Client: What chemical problem does this bacterial transcriptional regulator pose for a minibinder?

Consultant: The site is largely helical, with greasy side chains lying among charged ones. A binder has to cover the former while accommodating the latter. All the structures and outcomes here come from computation, not measurement.

Client: The target sequence is MTDAELFRALGNDRRLQILAWLKDPTAHFPPQRDGDLIEDGVCGQLIAEKLGINASTLSEHMRVLQGCGLVIAKRIKQWTFYRRNGERLQALASIVGGI

The starting binder is QSERARRIVRFLRYLMRRAAAADDDDDDDDDDHHHHHHFSPDQLKRLYLLLFDEEETEELSREFAAAYRRVRRELQ

Would Phe39Leu strengthen the binder's grip?

Consultant: No, predicted binding stays roughly where it was. Leucine in this binder loop covers target Phe7, Leu10 and Gly11 just as phenylalanine does, so the ring seems dispensable. The starting design remains the parent, the best so far, on which each variant is built.

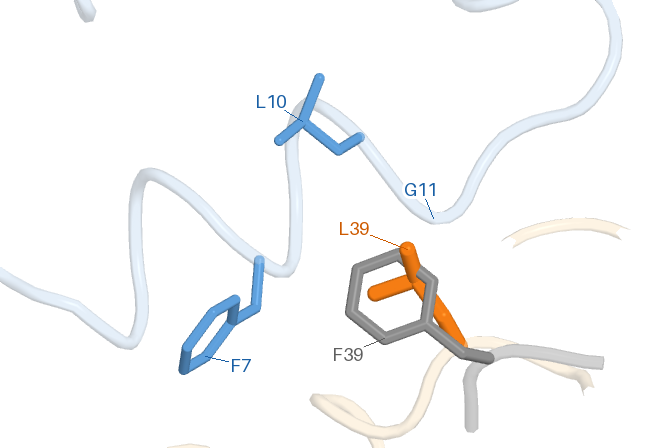
Phe39Leu beside target Phe7, Leu10 and Gly11, with the old side chain gray, the new one orange and target residues blue. Dashes in these pictures mark polar contacts in a single prediction; the text goes by what most predictions agree on, which may be fewer bonds.

Client: Is Tyr14Asn better, worse or a tie?

Consultant: Better, by prediction. In the binder's first helix, tyrosine lies against target Ile95 and Val96. Asparagine keeps the Val96 contact and hydrogen-bonds to that residue's backbone, while binder Arg18 and Leu51 reach target Ile95 and Ala93, respectively. A smaller side chain may let the helices settle together. This becomes the parent.

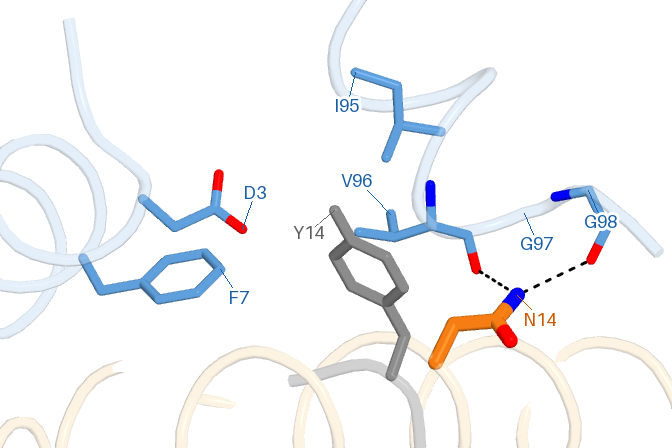
Tyr14Asn with target Ile95, Val96 and Gly97.

Client: Would it bind better or worse after Glu3Ala + Asn14Gln + Leu15Ile + Phe39Leu?

Consultant: Neither, it is expected to be similar. Binder position 3 stays off the target, and Ile15 and Leu39 keep their predecessors' contacts. Gln14 touches target Val96 without the hydrogen bond, so that bond may not be the whole of asparagine's advantage.

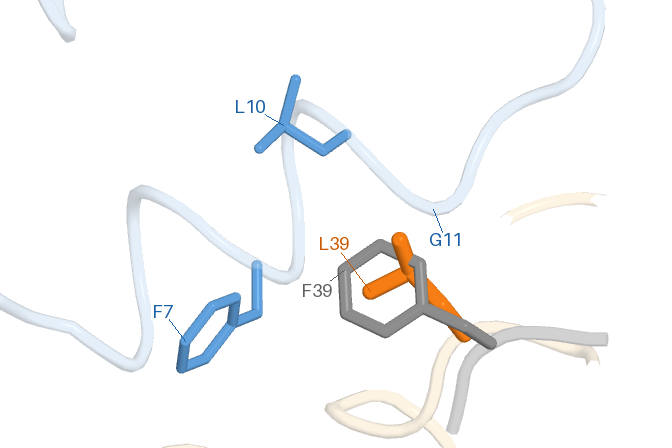
Phe39Leu with target Phe7, Leu10 and Gly11.

Client: Any binding penalty from Phe11Ser + Asp26Asn + Leu50Phe + Phe52Trp?

Consultant: Yes, a large predicted penalty. In the binder's first helix, Ser11 gives up the contact with target Val96, Asn14 loses its hold there too, and Asn26 drops a salt bridge to target Arg8. In the third helix, Phe50 trades target Lys23 for Leu89, and Trp52 loses target Ala93. Lost nonpolar cover and ill-fitting bulk are plausible causes, but the substitutions can't be separated.

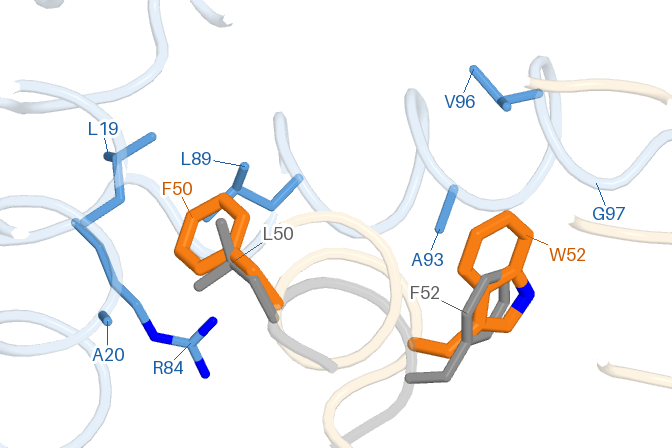
Leu50Phe + Phe52Trp with target Leu19, Leu89, Ala93 and Gly97.

Client: Would Arg46Gln tighten the hold?

Consultant: No, modelled binding hardly moves. Arginine in the binder's third helix forms a salt bridge and a backbone hydrogen bond with target Asp13 and rests on Leu16. Glutamine only grazes Leu16. Perhaps water competes well for those polar groups, making the pairing worth little.

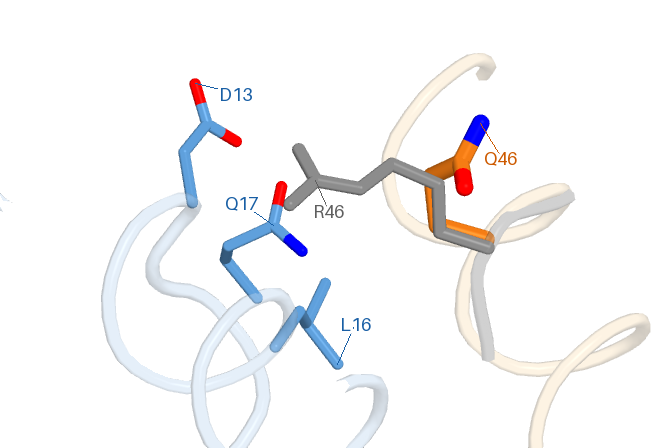
Arg46Gln with target Asp13, Leu16 and Gln17.

Client: How would you tag Asp26Ala: better, worse or tie?

Consultant: A predicted tie. Alanine removes the first helix's salt bridge to target Arg8 and makes no lasting contact, so this charge pair also seems optional.

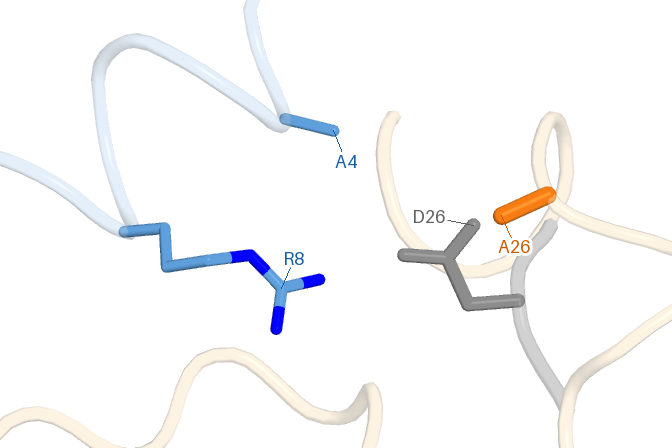
Asp26Ala with target Ala4 and Arg8.

Client: Better or worse after Leu15Met + Ala22Leu + His37Tyr + Phe39Leu?

Consultant: Better, the predictions say. In the binder's first helix, Leu22 adds target Phe7 to alanine's contacts with Asp3 and Ala4. In the second, His37 has no stable contact in the parent, whereas Tyr37 lies against target Ala4 and Phe7. Met15 and Leu39 keep the existing contacts, and binder Arg18 leaves target Ile95. Fuller burial of Phe7 is a likely reason, though no single substitution can take the credit. All four carry forward in the new parent.

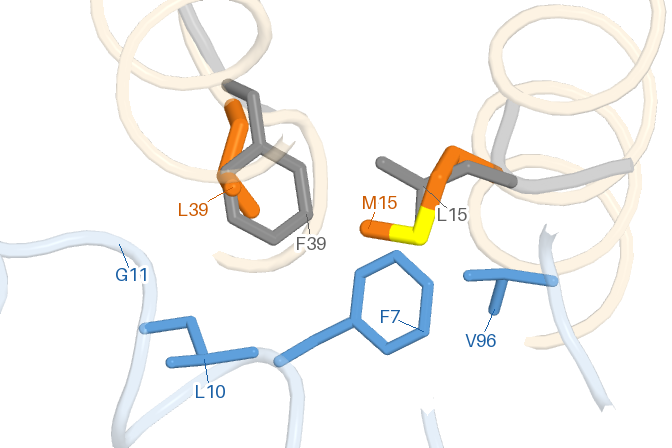
Phe39Leu + Leu15Met with target Phe7, Leu10, Gly11 and Val96.

Client: Does Gln1Met carry a penalty?

Consultant: None is predicted, and no bonus either. Neither residue at the binder's tip engages the target.

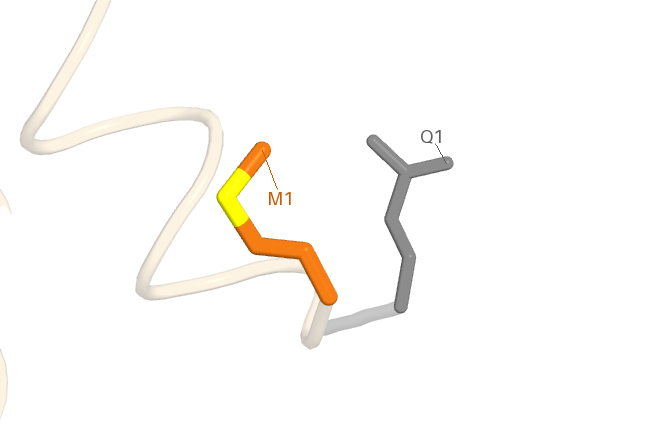
Gln1Met, with no target residue near enough to draw.

Client: Would Lys45Leu strengthen the grip?

Consultant: No, computed binding stays about level. Although it belongs to the binder's third helix, neither lysine nor leucine finds a steady partner on the target.

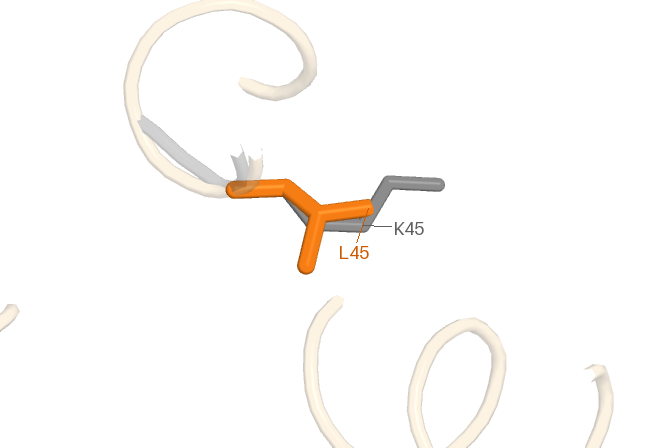
Lys45Leu, with no target residue within drawing range.

Client: Better, worse or tie for Arg10Tyr + Met15Phe + Leu22Phe + Leu39Phe?

Consultant: Far worse, by prediction. In the binder's first helix, Tyr10 swaps arginine's hydrogen bond to the target Gly97 backbone for contacts with Val96, Gly97 and Gly98. The three phenylalanines keep their predecessors' partners, but binder Asn14 loses its hydrogen bond and Gln43 leaves target Gly11. Several rings around target Phe7 may crowd the fit, although Phe39 was tolerated in earlier parents.

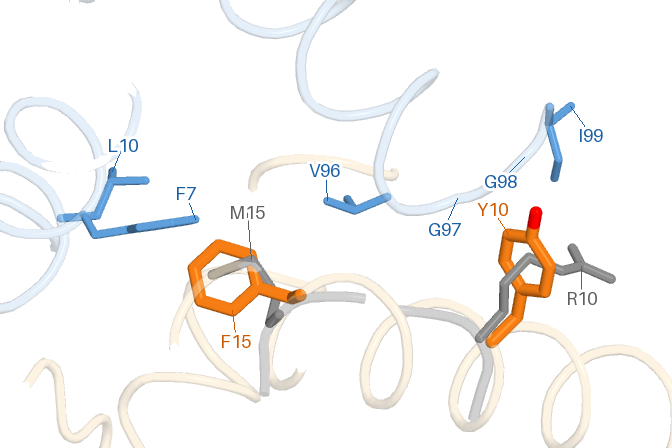
Arg10Tyr + Met15Phe with target Phe7, Val96, Gly97 and Gly98.

Client: Would it bind better or worse with Leu22Glu + Tyr37Glu + Gln43Lys + Leu50Arg?

Consultant: Much worse, apparently, and no reliable bound structure is predicted. In the parent, binder Leu22 and Tyr37 cover target Phe7, Gln43 hydrogen-bonds to target Asp13, and Leu50 rests on target Leu19 and Lys23. Charges probably suit that greasy cover poorly, and arginine could repel Lys23.

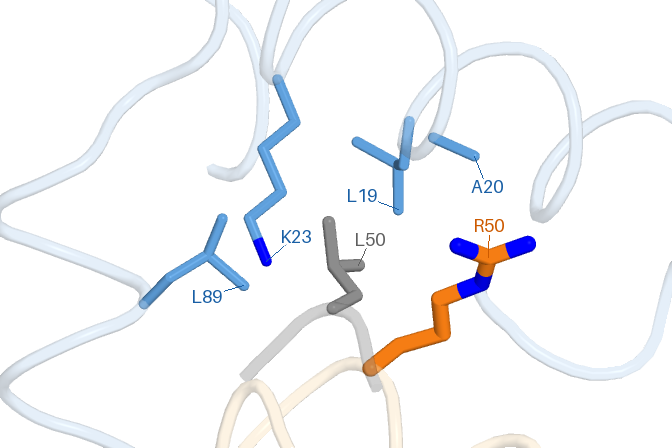
Leu50Arg with target Leu19, Ala20, Lys23 and Leu89.

Client: Any cost to Ser61Val?

Consultant: No predicted cost, and no gain. This position in the binder's fourth helix makes no steady target contact with either side chain.

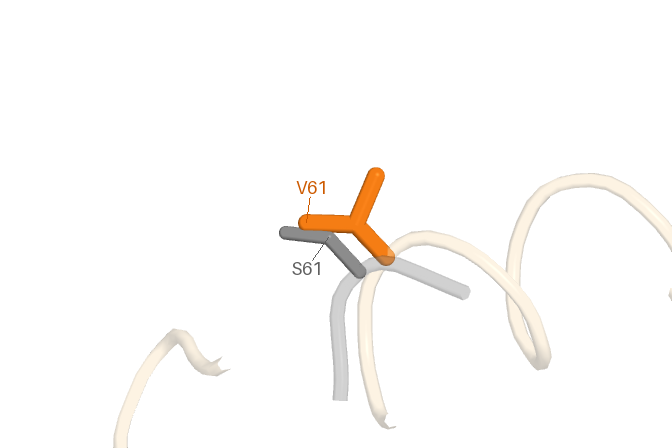
Ser61Val, with no target residue close enough to show.

Client: Would Arg46Lys + Leu47Pro + Leu50His + Asp53Glu strengthen binding?

Consultant: No, the predicted grip weakens sharply, leaving no trustworthy arrangement to inspect. In the parent, binder Arg46 only brushes the target, Leu47 covers target Leu10 and Leu16, Leu50 covers Leu19, and Asp53 pairs with Lys23. Proline may disrupt the third helix and histidine is a more polar cover than leucine, making these likelier suspects than the two charge-preserving swaps.

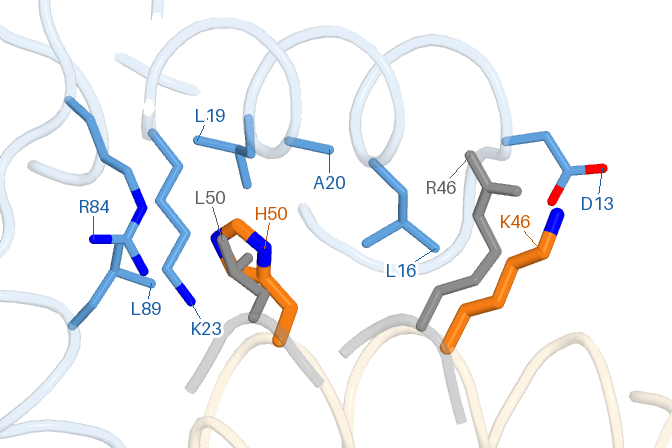
Leu50His + Arg46Lys with target Asp13, Leu16, Leu19 and Lys23.

Client: And the tag for Asp27Gly: better, worse or tie?

Consultant: Tie, as modelled. This binder loop residue has no persistent target contact before or after.

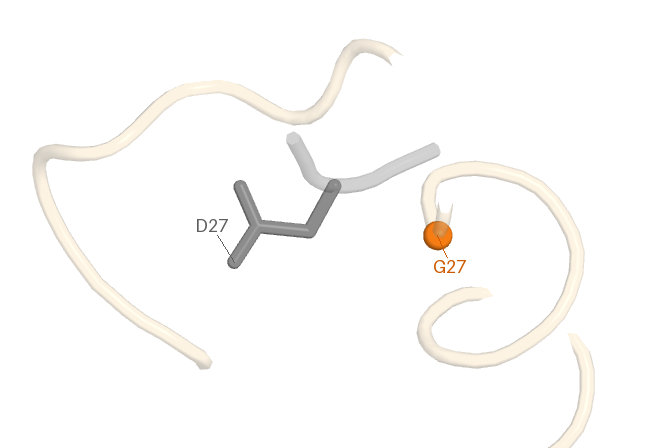
Asp27Gly, with the old binder laid onto the new pose and no target residue near enough to draw.

Client: Better or worse after Ser40Thr?

Consultant: Neither, predicted binding is similar. It follows Leu39 in a binder loop, but neither serine nor threonine settles against the target.

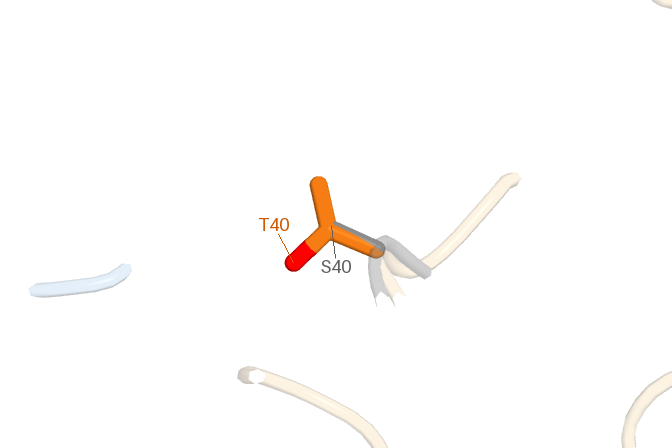
Ser40Thr, with no target residue in drawing range.

Client: Is there a penalty from Phe11His + Arg18Lys + Leu49Thr + Leu51Glu?

Consultant: Yes, a heavy one is predicted, and the binder's placement becomes uncertain. In the parent's first helix, Phe11 covers target Val96, while Arg18 pairs with target Asp3 and leans on Phe7. In its third, the Leu49 backbone hydrogen-bonds to target Lys23, and Leu51 nestles against target Leu89, Leu92 and Ala93. Putting glutamate into that greasy patch looks especially costly, though no variant isolates it.

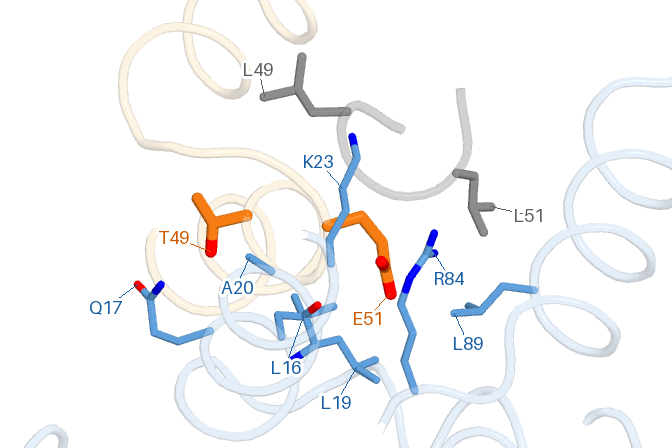
Leu51Glu + Leu49Thr near target Leu19, Lys23 and Leu89, with the variant laid onto the parent's pose.

Client: Which design comes out best overall?

Consultant: The one carrying Tyr14Asn + Leu15Met + Ala22Leu + His37Tyr + Phe39Leu. It is predicted to bind far better than the start, with a confidently modelled interface.

Its sequence is QSERARRIVRFLRNMMRRAAALDDDDDDDDDDHHHHYHLSPDQLKRLYLLLFDEEETEELSREFAAAYRRVRRELQ

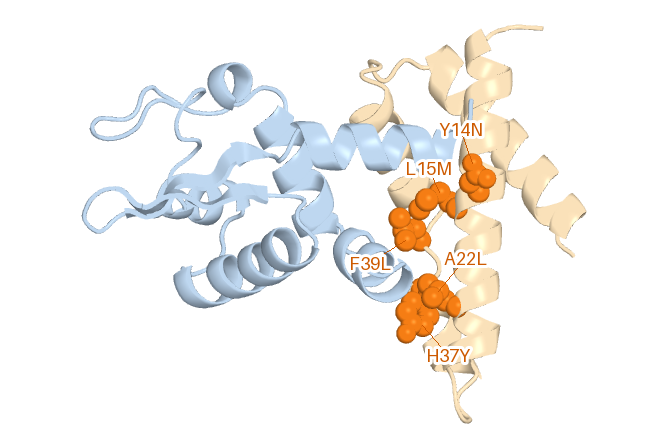
The whole final complex, with the target pale blue, the binder pale orange and side chains that differ from the start as orange spheres.

Client: So what does this target want from a binder?

Consultant: The predictions favor close nonpolar cover of target Phe7, from binder Met15, Leu22, Tyr37 and Leu39, with Arg18 alongside pairing with target Asp3. Position 39 accepts leucine or phenylalanine. Near target Val96 and Gly97, they favor a compact amide at binder 14 over tyrosine, and the best design retains Phe11 and the hydrogen bond from Arg10.

It also keeps binder Leu47, Leu50, Leu51 and Phe52 over the target's leucines and Ala93, with binder Gln43 and Asp53 meeting target Asp13 and Lys23. The salt bridges from binder 26 and 46 appear dispensable, and substitutions away from the interface change little.

The predictions argue against charged or polar replacements in the greasy patches, proline in the third helix, and adding several bulky rings at once. Those warnings come from combined substitutions, so each one's share remains uncertain.